# Side-chain substitutions in a minibinder against Cmr5

The site on Cmr5, a CRISPR type III-B/RAMP module-associated protein from Exiguobacterium, poses a problem of mixed chemistry. Nonpolar helical residues such as Phe14, Ile21 and Ile67 lie alongside acidic Asp17, Glu24 and Glu70, and burying the first group risks stripping water from the second. All structures and binding outcomes here are computed, and none has been measured.

Target sequence: MNTLHSIDQLRAGFSYDAIQIAKESSAKQSEVKSYIKKMPLLIKTNGLAQTLAFYRAKGTGSKSYQIVYEMLSTWFRAETPFKMMTTEDGFLEQVIRLDTRQYMLLTDETILLLNWLRRFADIELKKEG

Starting binder: SLESLEKSEKESKKILKKAIKEVKKVDNISEAFRILMKYMKEAREINPDYRPDLKEIFKELKN

Structure prediction before any mutation:
Amino acid sequence: MNTLHSIDQLRAGFSYDAIQIAKESSAKQSEVKSYIKKMPLLIKTNGLAQTLAFYRAKGTGSKSYQIVYEMLSTWFRAETPFKMMTTEDGFLEQVIRLDTRQYMLLTDETILLLNWLRRFADIELKKEG
Amino acid sequence: SLESLEKSEKESKKILKKAIKEVKKVDNISEAFRILMKYMKEAREINPDYRPDLKEIFKELKN
């Protein structure tokens, strides 16, 4: 490979694959799409940790909330420049232990990833009805 | 080259066959998602144009 991919290209590739898996999964496509699209506002209004806690709690009874939470969890555990999480500990538990600088970096990265997830969700996932 | 592309596609296909074996062992959407993402990334590193038929994969896994 002549060049390294930019981090934004890595976000796009991950997001495309994540949406393809969600599309073929047993999660409801319209719900996955909605929960991806609502998440950035929830993060900006309530903060990253509160939003993740809400999605994880809802995920106990909803495959759609569960898979969206897992998209973020997997991104930050992947072998990328944004690997900030270990696989041995819970994603949310690690987020709440970050210092202020790391927490802000994680929040910014989450928004950037969600922008790509939203774009592919708009293209690939069925709307309500 | 065409020969090089055929080799990379064969290797990517072997990787996804491993993914199917591992996903069949789990009954949790989060674990299945994580496994598939890991192996799809590995397969794409070998052959960036490889597009597995996820519809057929999920069909074999019974949801």

Residues are numbered sequentially along each chain. The 63-residue binder initially presents Ile29, Phe33, Leu36, Met37 and Met40 from helix 2, and Leu54, Lys55 and Phe58 from helix 3. Its Arg34 and Arg44 form salt bridges with target Glu70 and Asp17. Each step makes substitutions in the current lead, which changes only when a variant improves on it.

## Step 1: S30G and K41R

With S30G and K41R, predicted affinity rises, giving a new lead. Binder position 30 gives up its hydrogen bond to target Gln66 and now only grazes Gln66 and Glu70, while binder Ile29 gains contact with target Ala27. Arg41, like the lysine before it, just reaches target Glu79. Glycine may let helix 2 sit closer, although neither substitution is tested alone.

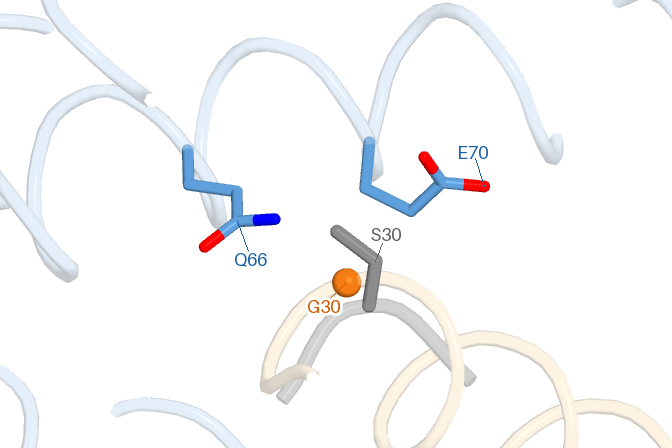
S30G beside target Gln66 and Glu70, with the old side chain in gray, the new in orange and target residues in blue. The close-ups each come from a single predicted structure, whose polar contacts are dashed; the discussion ignores those that don't recur across predictions.

## Step 2: P48H and F58R

The P48H and F58R variant is predicted to bind far more weakly. Binder Phe58 in helix 3 rests on target Ile21, Glu24 and Ser25, whereas arginine finds no stable partner. The pose shifts, and binder residues 29, 54 and 55 also lose contacts. Loop position 48 makes no lasting contact in either form, so loss of the aromatic ring is the likelier cause.

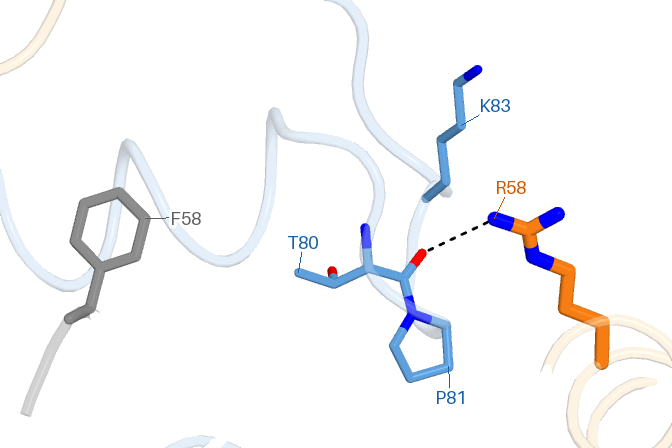
F58R with target Thr80, Pro81 and Lys83, the old binder superimposed on the new pose.

## Step 3: M37L and K55Q

Predicted affinity falls sharply with M37L and K55Q. Leucine retains the binder methionine's contacts with target Phe14, Asp17 and Ile21 and adds Thr74, though its branched shape may fit less well. Gln55 largely withdraws from target Glu24 and lacks the complementary charge of lysine.

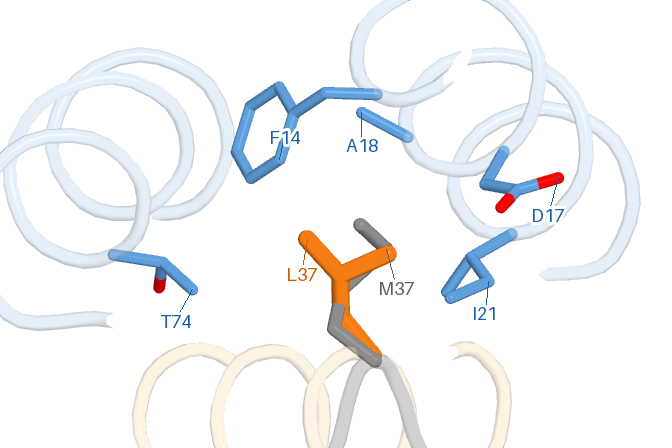
M37L among target Phe14, Asp17, Ala18, Ile21 and Thr74.

## Step 4: G30S and M40V

G30S and M40V are predicted to destabilize the complex. The restored serine lies against target Gln66 and Glu70, but the hydrogen bond from binder Asn28 to Gln66 disappears. The shorter Val40 keeps target Asp17 and loses Ile21. Either crowding at position 30 or reduced packing at 40 could be responsible.

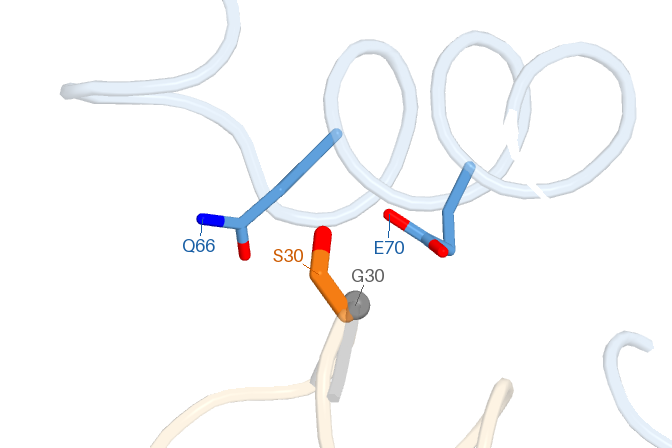
G30S beside target Gln66 and Glu70.

## Step 5: M37L and R41K

Combining M37L with R41K gives a design predicted to bind much worse. Leu37 adds target Ala18 and Thr74 to its neighbors, Lys41 loses a marginal contact with target Glu79, and binder Ile29 leaves target Ala27. M37L is shared with step 3, suggesting that flexible, unbranched methionine fits better even though leucine touches more of the target.

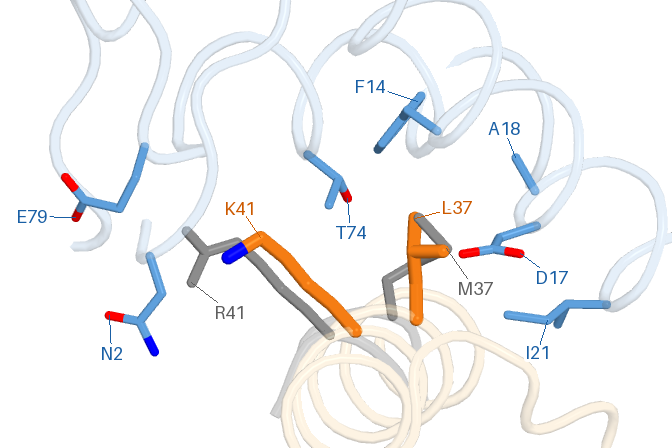
M37L and R41K with target residues including Phe14, Ile21, Thr74 and Glu79.

## Step 6: I29V, G30S, M37G and N63D

With I29V, G30S, M37G and N63D, the design is far less likely to bind, by the model, and has no reliable pose. Gly37 removes the side chain that covers target Phe14 and Ile21, and Val29 shortens the one against target Ile67. These losses plausibly outweigh the change at binder loop position 63, which lies off the interface, but Ser30 may also contribute.

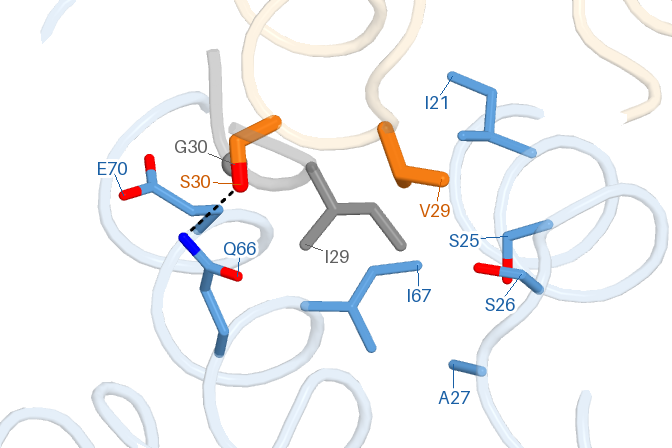
I29V and G30S with target residues including Ala27, Gln66, Ile67 and Glu70.

## Step 7: I29Y and L36Q

I29Y and L36Q lower predicted affinity greatly. Tyr29 gains a hydrogen bond to target Ser25 but loses the isoleucine's contacts with Ala27 and Lys63. Gln36 still meets target Ile21, now setting a polar amide against hydrocarbon. The new hydrogen bond apparently cannot offset the poorer nonpolar fit.

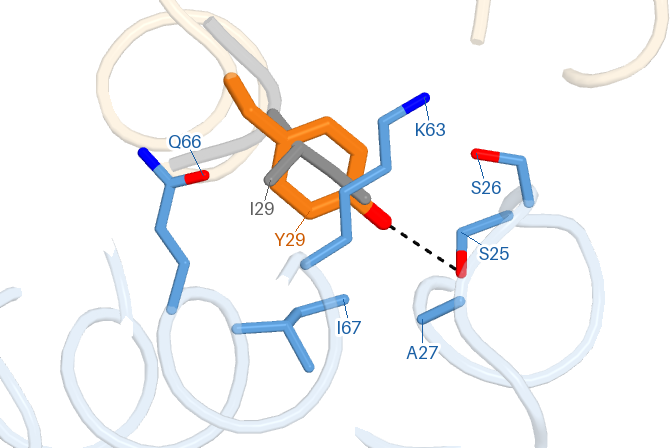
I29Y among target Ser25, Ser26, Ala27, Lys63, Gln66 and Ile67.

## Step 8: R44N and L54F

The R44N and L54F variant is predicted to bind more weakly. Short, neutral Asn44 cannot maintain the salt bridge to target Asp17, while Phe54 covers target Gln20, Ile21 and Glu24 as leucine does. The missing charge pair is the more evident explanation.

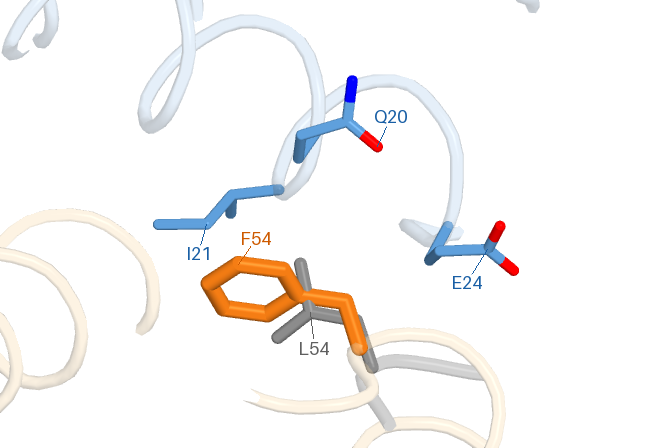
L54F against target Gln20, Ile21 and Glu24.

## Step 9: N28S, M40I, I46V and L54I

N28S, M40I, I46V and L54I are together predicted to stabilize the complex, and all are carried forward. Target Gln66 loses its hydrogen bond to binder loop residue 28 and instead bonds to the backbone of Ile29 and Gly30. Ile40 only brushes target Asp17 and Ile21, Ile54 keeps the leucine's partners, and position 46 stays off the interface. The backbone bonds may help, but no individual substitution can be credited.

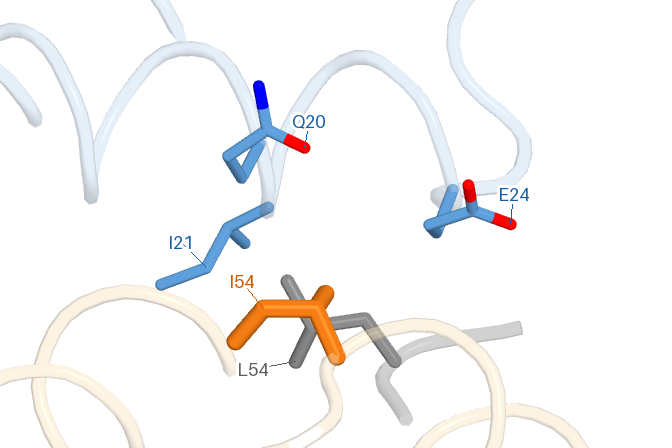
L54I against target Gln20, Ile21 and Glu24.

## Step 10: G30L and F33H

After G30L and F33H, predicted affinity drops steeply and the model cannot place the binder with confidence. Binder Phe33 nestles among target Phe14, Ala18, Ile21, Ile67, Glu70, Met71 and Thr74, a largely nonpolar setting that probably disfavors histidine. Leu30 also adds bulk where the backbone approaches target Gln66.

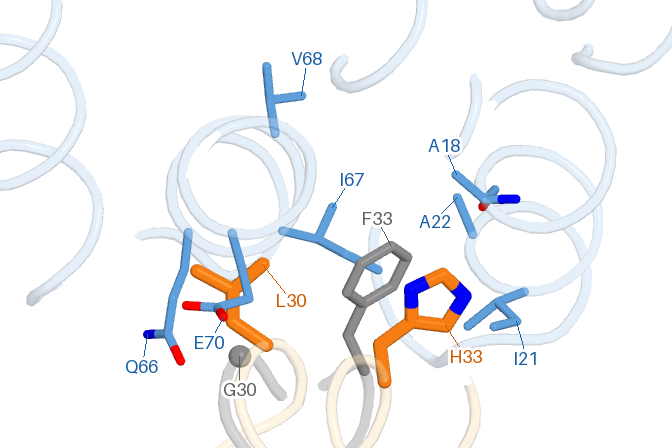
F33H and G30L, superimposed on the earlier pose, near target Ala18, Ile21, Gln66, Ile67 and Glu70.

## Step 11: M37N and R44K

M37N with R44K is predicted to bind far worse, again without a dependable pose. Asparagine offers a short polar group where methionine covers target Phe14 and Ile21. Lys44 preserves the charge that pairs with target Asp17, making position 37 the stronger suspect.

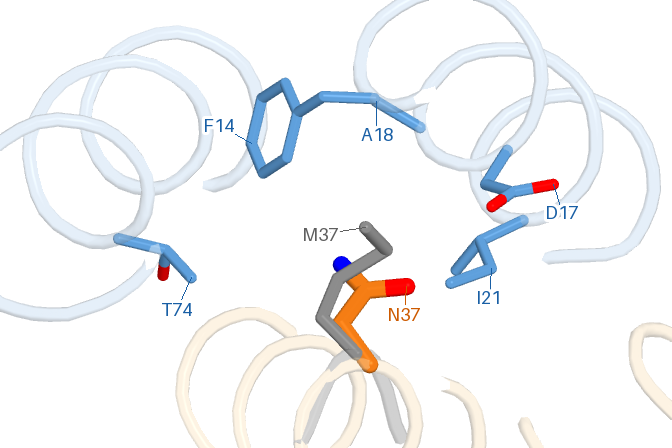
M37N, superimposed on the earlier pose, with target Phe14, Asp17, Ala18, Ile21 and Thr74.

## Step 12: S28A and L36I

S28A and L36I leave predicted affinity essentially unchanged and are not retained. Ala28, like serine, only skims target Gln66, and Ile36 preserves nonpolar contact with target Ile21. Both appear to be conservative exchanges here.

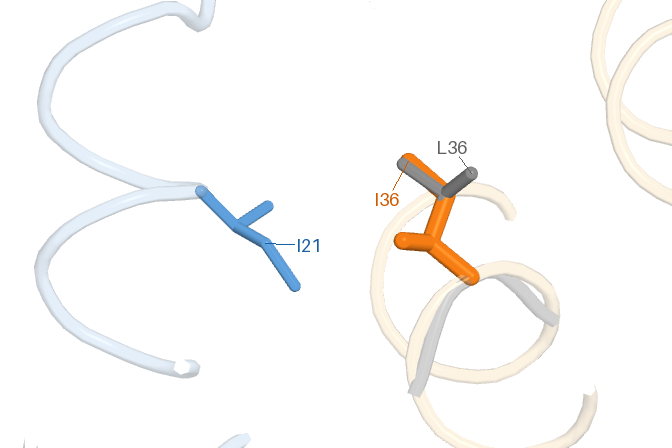
L36I beside target Ile21.

## Step 13: I29Q and K55E

I29Q and K55E are predicted to destabilize the complex severely. Gln29 hydrogen-bonds to the backbone of target Lys63 but forfeits the isoleucine's packing and its backbone bond to Gln66. Glu55 places negative charge beside target Glu24. Lost packing and repulsion may both contribute.

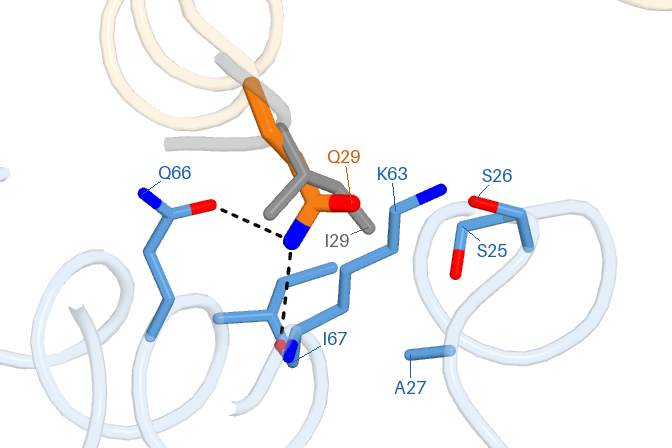
I29Q among target Ser25, Ser26, Ala27, Lys63, Gln66 and Ile67.

## Step 14: S28N and D49N

With S28N and D49N, the design is predicted to bind about as tightly, and the current lead stands. Asn28 recovers its hydrogen bond to target Gln66 as the backbone bonds from binder residues 29 and 30 vanish. Loop position 49 has no persistent target partner. The two arrangements around Gln66 seem comparable, which weakens the backbone explanation for step 9.

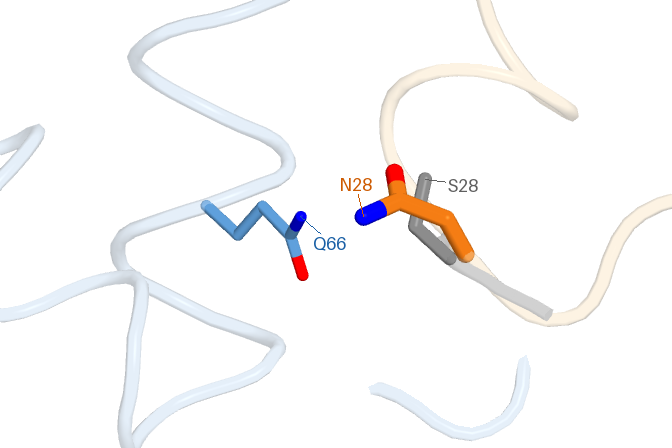
S28N beside target Gln66.

## Step 15: R34K and I54W

Predicted affinity holds roughly level with R34K and I54W, so neither is kept. Lys34 loses contact with target Glu70 and remains near the like-charged Arg77. Trp54 covers target Gln20 and Ile21 but not Glu24, suggesting that this position accommodates a large ring without clear benefit.

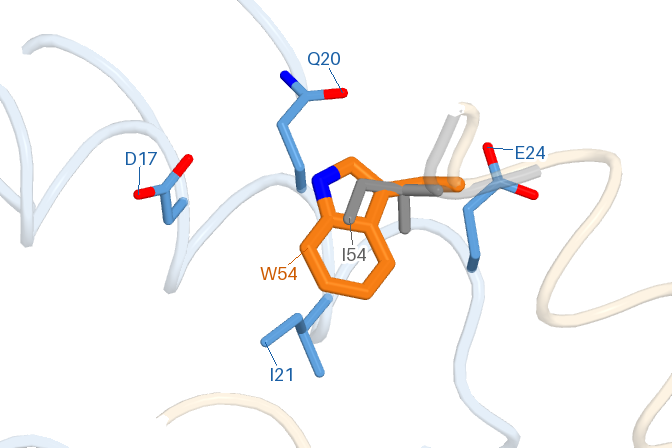
I54W with target Asp17, Gln20, Ile21 and Glu24.

## Step 16: I29A and R34K

The design carrying I29A and R34K is predicted to bind worse. Ala29 retains target Lys63, Ile67 and the backbone bond to Gln66, but no longer lies against Ser25, Ala27 or Gln66. Lys34 keeps the arginine's neighbors and appears tolerated in step 15, which points to the truncation at 29.

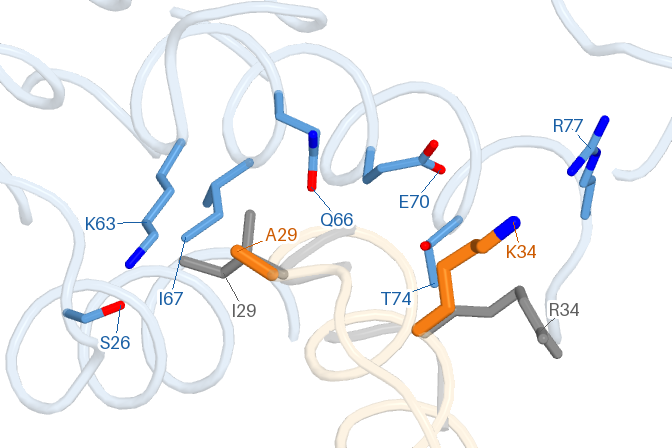
I29A and R34K with target residues including Lys63, Gln66, Ile67, Glu70 and Arg77.

## Step 17: I29E and L36R

I29E and L36R make binding much less likely, by the model. Glu29 gains a hydrogen bond to target Ser26 but sheds packing against Ser25, Ala27 and Gln66. Arg36 still touches target Ile21. Both bring charge beside nonpolar surface, probably at a cost in lost hydration.

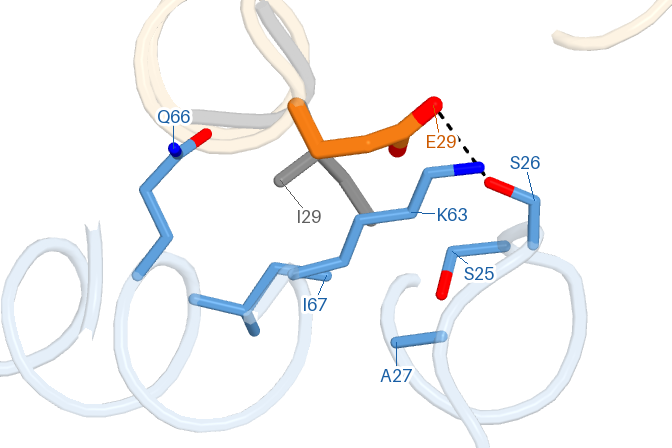
I29E among target Ser25, Ser26, Ala27, Lys63, Gln66 and Ile67.

## Step 18: L16M and E60D

The L16M and E60D variant is predicted to bind more tightly and becomes the current lead. Neither binder position 16 in helix 1 nor 60 in helix 3 makes sustained target contact, before or after. The contacts do not explain this gain.

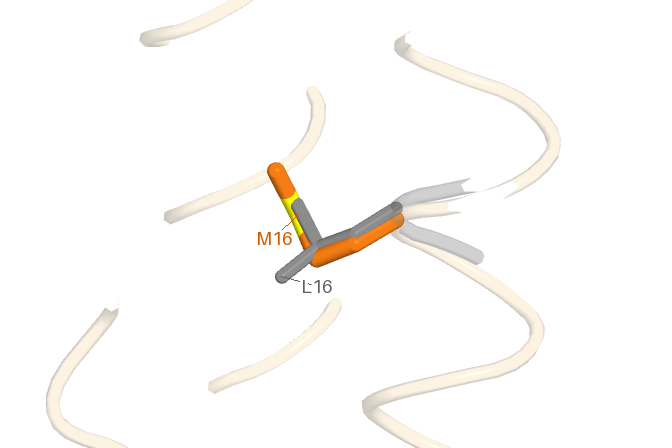
L16M, with no target residue close enough to be drawn.

## Step 19: V23A and I29A

Predicted affinity falls with V23A and I29A. Binder position 23 in helix 1 lies off the interface. Ala29 keeps only target Lys63 and Ile67, losing the backbone bond to Gln66, and binder Phe33 loses target Thr74. As in step 16, alanine seems too small for this position.

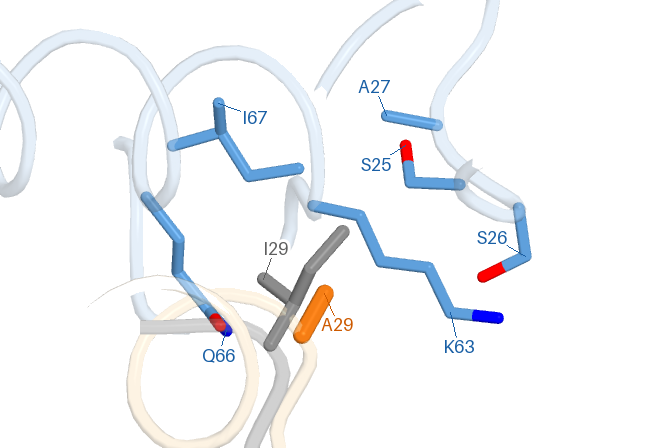
I29A among target Ser25, Ser26, Ala27, Lys63, Gln66 and Ile67.

## The resulting design

The best design comes from step 18 and carries L16M, N28S, S30G, M40I, K41R, I46V, L54I and E60D. It is predicted to bind far more tightly than the starting binder, with a confidently modelled interface in which Arg41 forms a salt bridge with target Glu79.

Final binder: SLESLEKSEKESKKIMKKAIKEVKKVDSIGEAFRILMKYIREAREVNPDYRPDIKEIFKDLKN

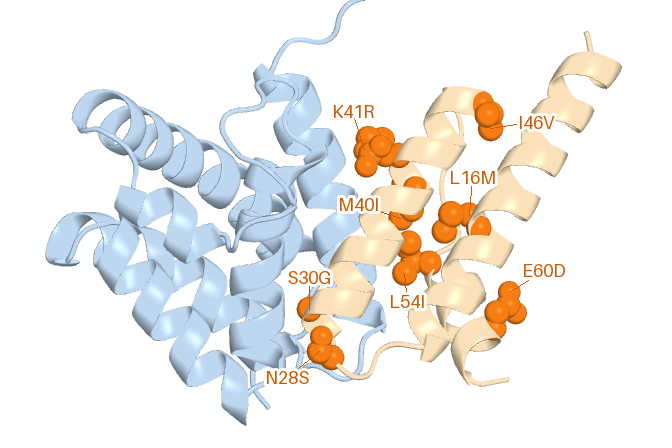
The final complex, with the target in pale blue, the binder in pale orange and side chains that differ from the start as orange spheres.

## What the predictions favor at this site

Although no substitution is tested alone, the predictions favor a nonpolar center of binder Ile29 against target Ile67 and the Ser25–Ala27 loop, Phe33 between target Ile21, Ile67 and Met71, and Met37 over target Phe14. Binder Leu36 or Ile36, together with Phe58, helps cover target Ile21, while position 54 accepts differently sized hydrophobic residues. Gly30 is favored beside target Gln66, which can hydrogen-bond to either the binder backbone or Asn28.

Around this center, the predictions favor positive binder residues facing target acids: Arg44 at Asp17, Lys55 at Glu24 and, less certainly, Arg41 at Glu79. Either arginine or lysine appears acceptable at 34, near target Glu70. The changes to avoid are polar or charged side chains at binder positions 29, 33, 36, 37 and 58, truncation of 29 or 37, leucine at 37, bulk at 30 and loss of positive charge at 44 or 55.